The target is the DUF3052 domain-containing protein from Streptosporangium.

Target sequence: MATKSVAQKLLIKPDTAVWSSDSSYLELIQPLPENVHQADVPDQAATALIFARNADSLRDILSAQEGRLGRPNALWVAYPKANRADINRESLATIMVEHGMRPIGQVSVDDTWSAMRFRTAD

Starting minibinder: MSRRKRLRKAFRRIRRRLKKRGISYDEAIEAAAKELRKKYKLKGNFKFMVYLMAGAAELDEEEEGFEFEYTDEQLDVMDEAIERLKEKYGLN

Here is the predicted structure of the unmutated complex.
């Protein structure tokens, strides 16, 4: 079986917009599909990517983007793998649940990062 | 069929049946998770797993990018959640 690219795992499609909380991290998900471009705000993107280096930065991003994270078809929060920061799989999910989100999936990005998929609560 | 796939199908069936009745799946899952936390004094890890498994049931089998493994203990909690939902909403 051919191995999926990171962009494929994140469900990024050709001819769509991607928003990222920190565009410098987009190198982690190269190559992107054809004709993918960056959106300035998450509610104009098909795929939103939050790069959560720690709990405080995640909370700041969620506050700044309140009300805009439910529009994208896919919302991912990338977080450092085990014991590299004060955020992990469990605390990430707790923070996101507190902000009205529900986890619906998880993939590995690379040796350092995992990403968890969320949707807004109904 | 594997235990994981069976549990996903059960959650998906519950979601569809609750939707037909206008009952919120998210509220039903939250209530079940809360009851399980009380009964077994579950730590955050098991609480997170109930949310993740219930959410994963929303993904089609064909949808790519789901790379999560559950322990036997987590799967036991999922079985209990399903039974509680079936009893509460008469879905037997």
């Amino acid at each position: 079986m051919a191995t999926k690219s990171v962009a494929q795992k994140l469900l990024i499609k050709p001819d769509t917009a991607v928003w990222s909380s920190d565009s410098s991290y987009l190198e982690l998900i190269q190559p992107l599909p054809e004709n993918v471009h960056q959106a300035d705000v998450p509610d104009q993107a098909a795929t939103a990517l939050i790069f959560a280096r720690n709990a405080d930065s995640l909370r700041d991003i969620l506050s700044a983007q309140e009300g805009r994270l439910g529009r994208p078809n896919a919302l991912w929060v990338a977080y450092p793998k085990a014991n590299r920061a004060d955020i992990n799989r469990e605390s990430l999910a707790t923070i996101m649940v507190e902000h009205g989100m529900r986890p619906i999936g998880q993939v590995s990005v690379d040796d350092t990062w995992s990403a968890m998929r969320f949707r807004t609560a109904d | 069929m594997s235990r994981r796939k069976r549990l996903r199908k059960a959650f998906r069936r519950i979601r569809r049946r609750l939707k037909k009745r206008g009952i919120s799946y998210d509220e039903a899952i939250e209530a079940a998770a809360k009851e399980l936390r009380k009964k077994y004094k579950l730590k955050g890890n098991f609480k997170f797993m109930v949310y993740l498994m219930a959410g994963a049931a929303e993904l089609d089998e064909e949808e790519e990018g789901f790379e999560f493994e559950y322990t036997d203990e987590q799967l036991d909690v999922m079985d209990e959640a399903i039974e509680r939902l079936k009893e509460k909403y008469g879905l037997n």

All structures, and all judgments of whether a change strengthens, weakens or maintains binding, are computed rather than measured.

## Variant 1: Y25H+F48Y+F66Q

In the starting binder, the first parent sequence, Y25 grazes target D122, F48 rests against target R89, E90, A93 and M116, and F66 covers target G105. With all three replaced, predicted affinity is much lower. No reliable complex emerges, so the cause cannot be located.

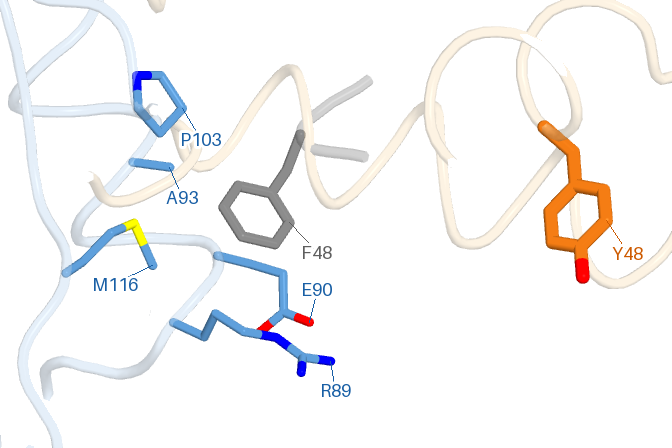
F48Y overlaid on the parent pose near target R89, E90, A93 and M116, with the old side chain gray, the new one orange and target residues blue. Dashes in these pictures mark polar contacts in a single prediction; the text counts only contacts that most of the models share.

## Variant 2: E27D+Y51H+E58D

Binder E27 has no steady partner, Y51 lies against target V97 and P103, and E58 forms a salt bridge with target R119. The variant is predicted to bind worse. Its placement is uncertain, and the three effects cannot be separated.

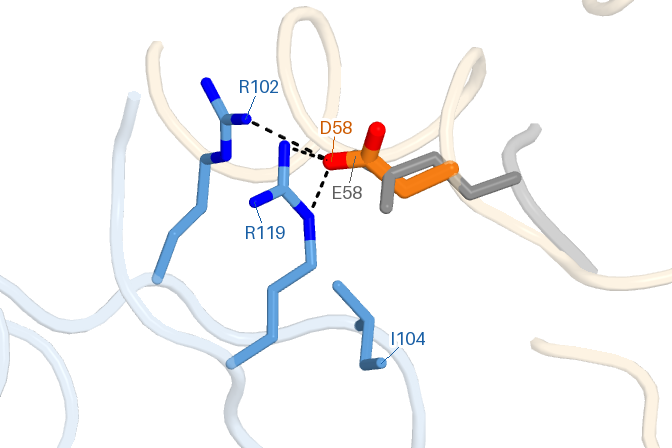
E58D beside target R102, I104 and R119.

## Variant 3: D26N

D26, in binder helix 2, pairs with target R119 and hydrogen-bonds to the backbone of target D122. The modelled interaction gets weaker, and no dependable pose remains. Asparagine has nearly the same shape but is neutral, which suggests that the charge matters.

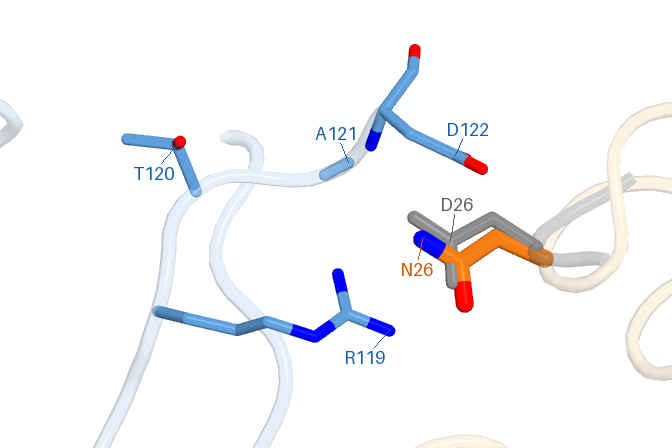
D26N overlaid on the parent pose near target R119 and D122.

## Variant 4: Y51L

Y51 projects from binder helix 3 onto target V97 and P103. Predicted affinity is higher with leucine, and Y51L enters the parent sequence. Leucine touches the same pair only lightly; a smaller, wholly nonpolar side chain may fit this hydrophobic patch more comfortably.

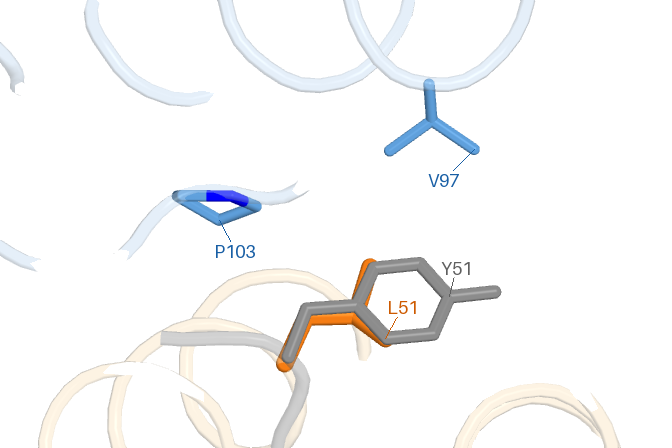
Y51L beside target V97 and P103.

## Variant 5: Y25E+L52K+G55F

Binder Y25 now brushes target R119, L52 sits on target P103, I104 and G105, and G55 skims the first two of these. The modelled interaction becomes much weaker, without a trustworthy pose. Burying a lysine or crowding the patch with phenylalanine could each contribute.

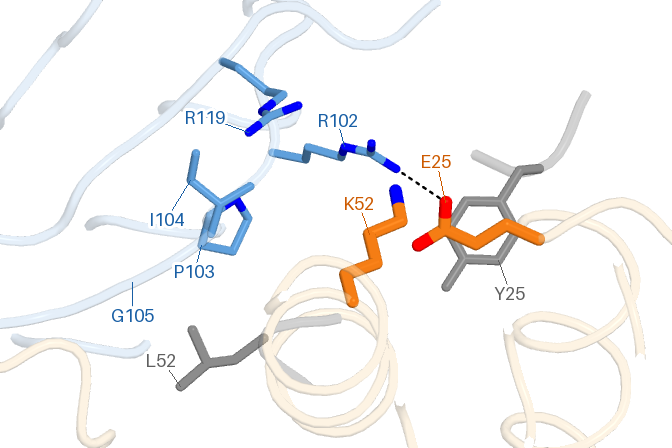
L52K and Y25E near target P103, I104, G105 and R119.

## Variant 6: F48E+F66V+E67L

Binder F48 contacts target R89, A93 and M116, and F66 meets target G105. Binder E67 reaches four target residues: K9 by a salt bridge, V107 by packing, and the Q106 and S108 backbones by hydrogen bonds. Predicted affinity falls sharply. The complex is uncertain, but losing two aromatic rings and a charge pair is a plausible cause.

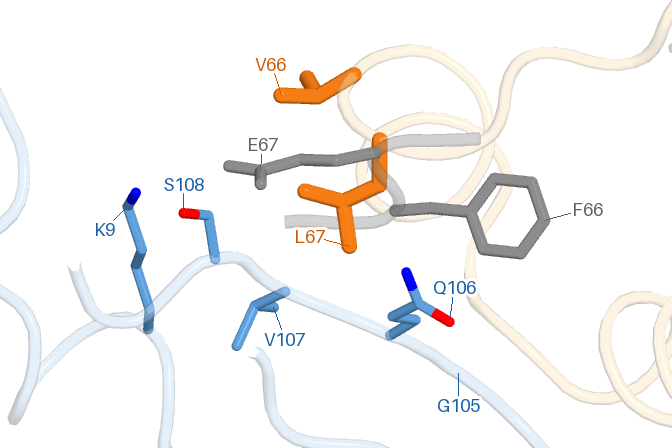
E67L and F66V overlaid on the parent pose near target K9 and G105 to S108.

## Variant 7: F48V+L52Y+E67R

In the parent sequence, F48 lies on target R89, A93 and M116, L52 on target P103 to G105, and E67 pairs with target K9. This combination is predicted to bind worse. V48 now meets target E90, Y52 hydrogen-bonds to target R89, and R67 merely grazes target Q106. The new contacts apparently fail to repay the lost packing and salt bridge.

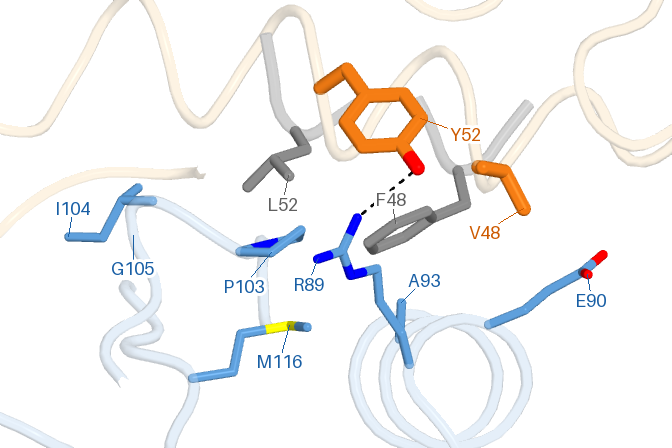
F48V and L52Y near target R89, E90, M116 and P103 to G105.

## Variant 8: D26Q+N45R+F48S

Binder D26 pairs with target R119, N45 touches target E90, and F48 occupies the patch around target M116. Predicted affinity drops, and the binder cannot be placed reliably. Any attraction between R45 and target E90 is presumably outweighed by the other changes.

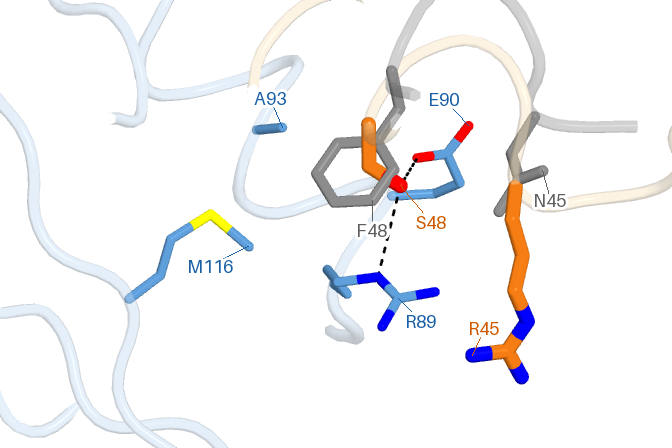
F48S and N45R near target R89, E90, A93 and M116.

## Variant 9: L52S

L52, in binder helix 3, covers target P103 to G105. With serine, the modelled interaction weakens. S52 scarcely reaches target P103, and the binder loop rearranges: E67 loses its salt bridge and hydrogen bonds, while F66 gains contacts with target K9, L11 and Q106. Leucine's nonpolar bulk probably helps seat both helix and loop.

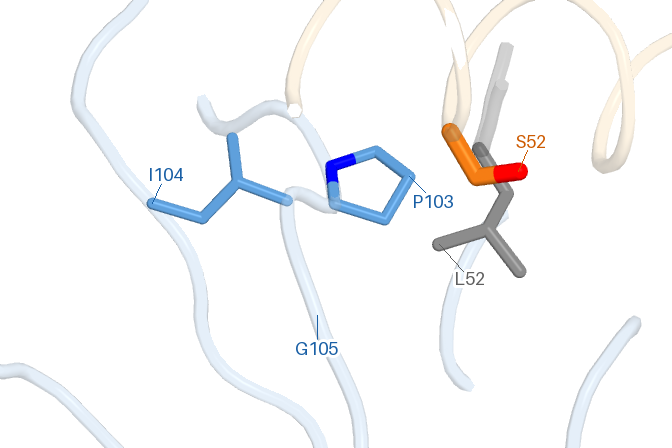
L52S beside target P103, I104 and G105.

## Variant 10: F66Y

Binder loop residue F66 rests on target G105. Predicted affinity is essentially unchanged, and the parent sequence keeps phenylalanine. Tyrosine lightly touches target I104 to V107, so the added hydroxyl seems tolerated without offering anything.

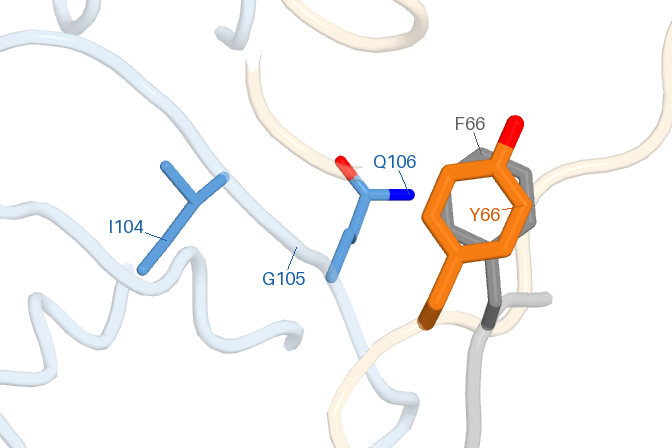
F66Y beside target I104, G105 and Q106.

## Variant 11: A56M

A56, in binder helix 3, just reaches target P103 and I104. The variant is predicted to bind worse. Methionine finds no steady partner, and although binder F66 gains target W76, L52 leaves target P103 and E67 loses target K9 and S108. The larger side chain may shift neighboring residues out of position.

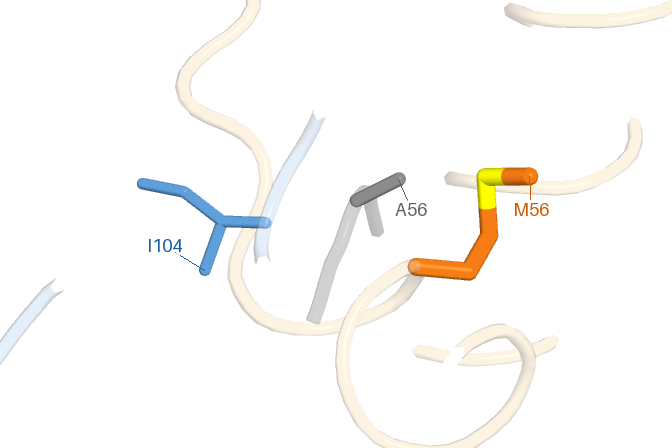
A56M beside target I104.

## Variant 12: E30M

E30, in binder helix 2, forms a salt bridge with target R102. Methionine gives a much lower predicted affinity and no credible pose. The lost charge pair may be responsible, at least in this parent sequence.

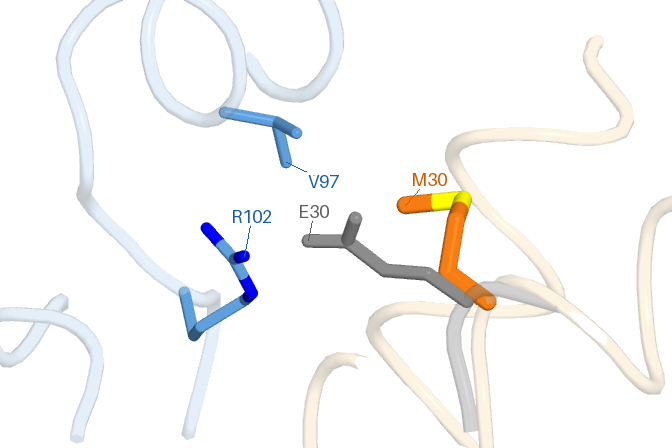
E30M overlaid on the parent pose near target V97 and R102.

## Variant 13: E30L+K47I+F68Y

Binder E30 pairs with target R102, K47 has no stable contact, and F68 leans on target R89. The modelled interaction gets much stronger, and all three replacements join the parent sequence.

L30 grazes target V97 and R102, I47 brushes target E90, and Y68 lies against target Q106. Binder E63 loses its salt bridge to target R117, while binder E27 takes over the one to target R102. That handover may explain why E30 is dispensable here, unlike in variant 12, but no single replacement can be credited.

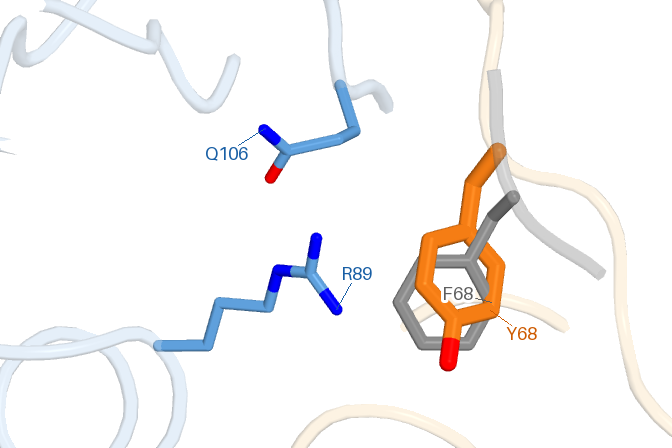
F68Y with target R89 and Q106.

## Variant 14: E58D

Binder loop residue E58 no longer has a steady target contact. Shortening it makes predicted binding far weaker. D58 and binder D26 both pair with target R102, D26 abandons target R119, A121 and D122, and binder R15 approaches the like-charged R102. The rearrangement seems to cost more than the new salt bridges supply.

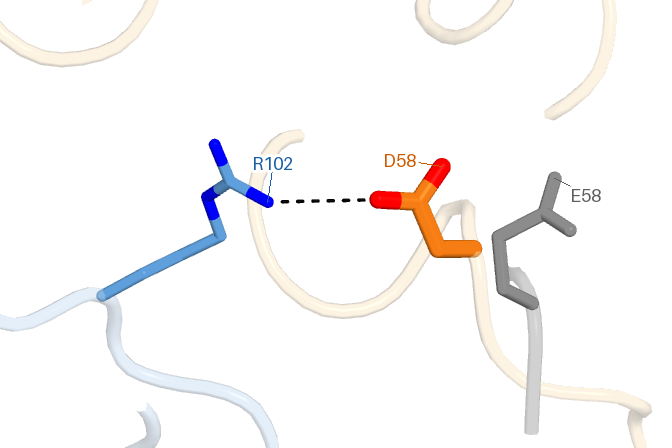
E58D beside target R102.

## Variant 15: E27L

Binder E27 supplies the salt bridge to target R102. The variant is predicted to bind about equally well and is not retained. L27 skims target V97 and E98, while binder D26 switches from target R119 to R102, perhaps compensating. That switch alone is therefore unlikely to explain variant 14.

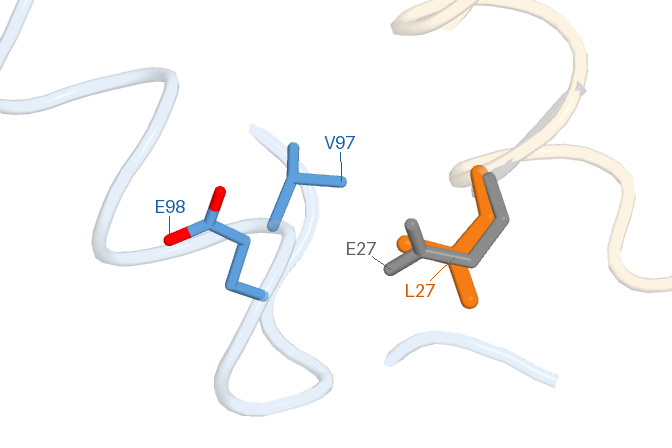
E27L near target V97 and E98, with the parent binder overlaid on the new pose.

## Variant 16: E62F

E62 sits in the binder loop without a lasting target contact. Predicted affinity is far lower with phenylalanine. F62 has no steady partner either, so the contacts leave this result unexplained.

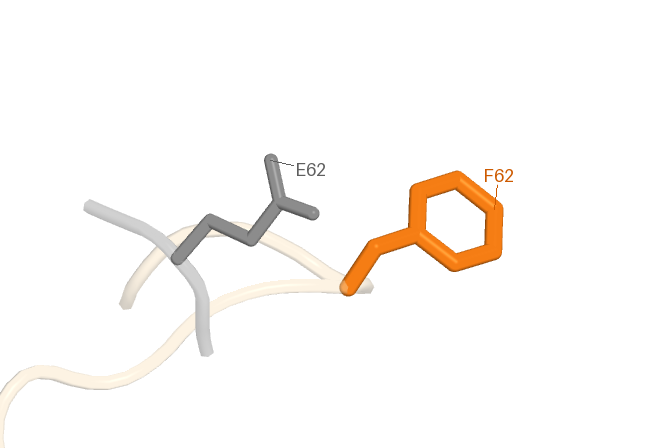
E62F with the parent binder overlaid on the new pose and no target residue near enough to draw.

## Variant 17: G44K+G55W+G65M

Binder G44 grazes target E90, G55 skims target P103, I104 and R119, and G65 shares a backbone hydrogen bond with target Q106. The modelled interaction weakens greatly.

K44 still only grazes target E90, but W55 engages target R102, P103 and R119, and M65 adds target K9, L11 and W76. Meanwhile binder L51 loses target P103, and binder D26 loses target A121. One or more of these glycines may permit a close approach or backbone shape that larger residues disturb.

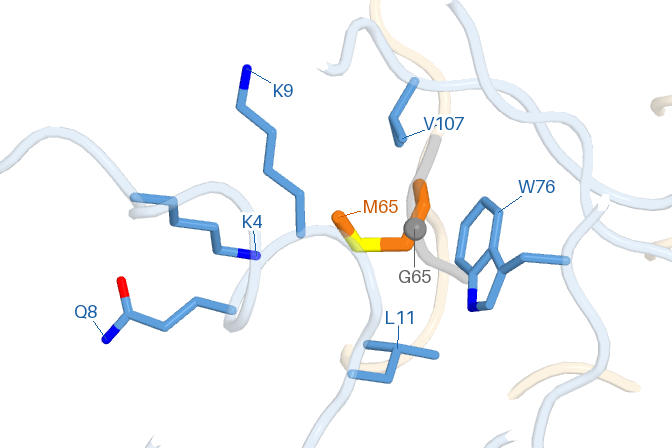
G65M near target K9, L11 and W76.

## Variant 18: G65N

Binder G65, hydrogen-bonded to the backbone of target Q106, now changes alone. Predicted affinity holds level, and the parent sequence stands. N65 instead bonds to the backbone of target K9 and contacts target V107, an apparently even trade that suggests glycine is not essential here.

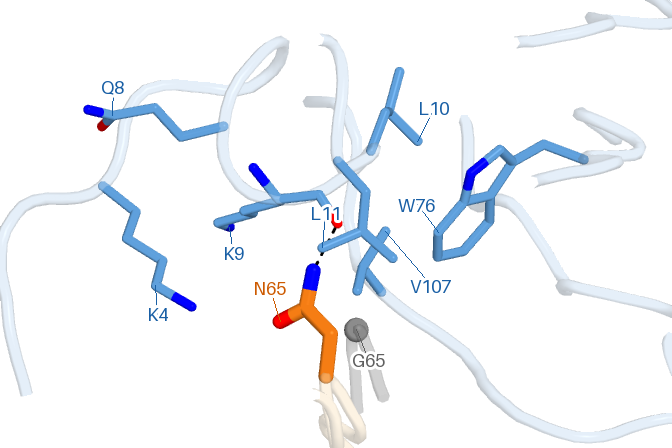
G65N near target K9, L11, W76 and V107.

## Variant 19: F66P

Binder F66 lies over target G105. With proline, the design is predicted to bind worse. P66 makes no steady contact, and binder D26 again moves from target R119 to R102. Proline removes the aromatic ring and restricts the backbone, either of which could unsettle the loop.

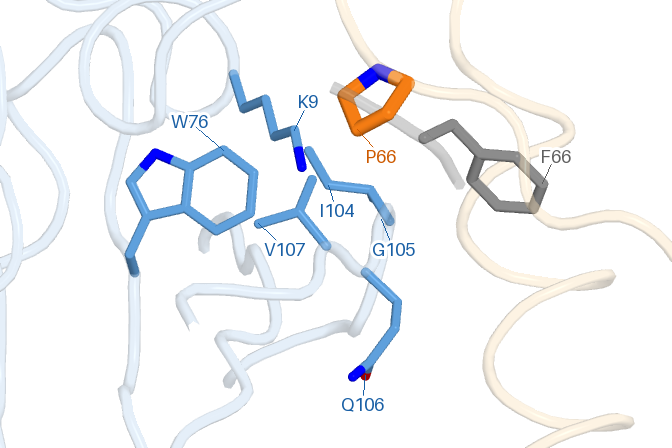
F66P near target I104 to V107.

## What the target wants from a binder

The best design is variant 13, which carries E30L+K47I+Y51L+F68Y and is predicted to bind much better than the starting binder.

Final sequence: MSRRKRLRKAFRRIRRRLKKRGISYDEAILAAAKELRKKYKLKGNFIFMVLLMAGAAELDEEEEGFEYEYTDEQLDVMDEAIERLKEKYGLN

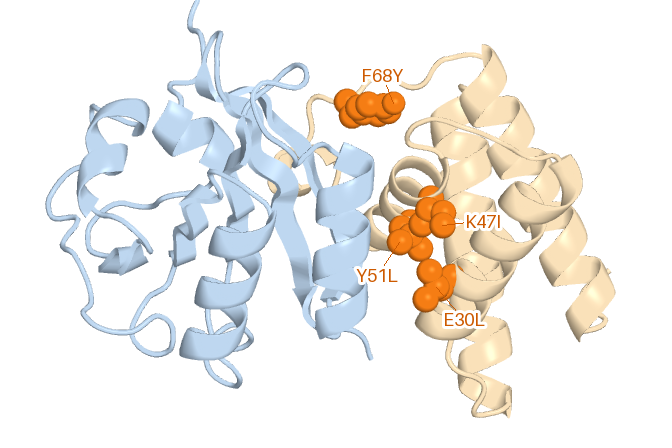
The final complex, with the target pale blue, the binder pale orange and side chains that differ from the start as orange spheres.

The predictions favor a nonpolar center on binder helix 3: F48 against target R89, A93 and M116, and leucines at 51 and 52 on the patch around target P103. In the binder loop, they favor phenylalanine or tyrosine at 66 near target G105, backbone hydrogen bonds to target Q106, and E67 paired with target K9. Binder positions 48 and 67 change only alongside others, so their individual needs are less certain.

On binder helix 2, the favored arrangement presents acidic side chains to the target's arginines, with D26 facing R119 and an acid, which can come from more than one position, facing R102. Binder L30, I47 and Y68 are supported only as a set.

The predictions disfavor asparagine at binder position 26, serine at 52, methionine at 56 and proline at 66, as well as E30M on its own. They also favor keeping binder E58 and E62, although neither steadily touches the target in the final design.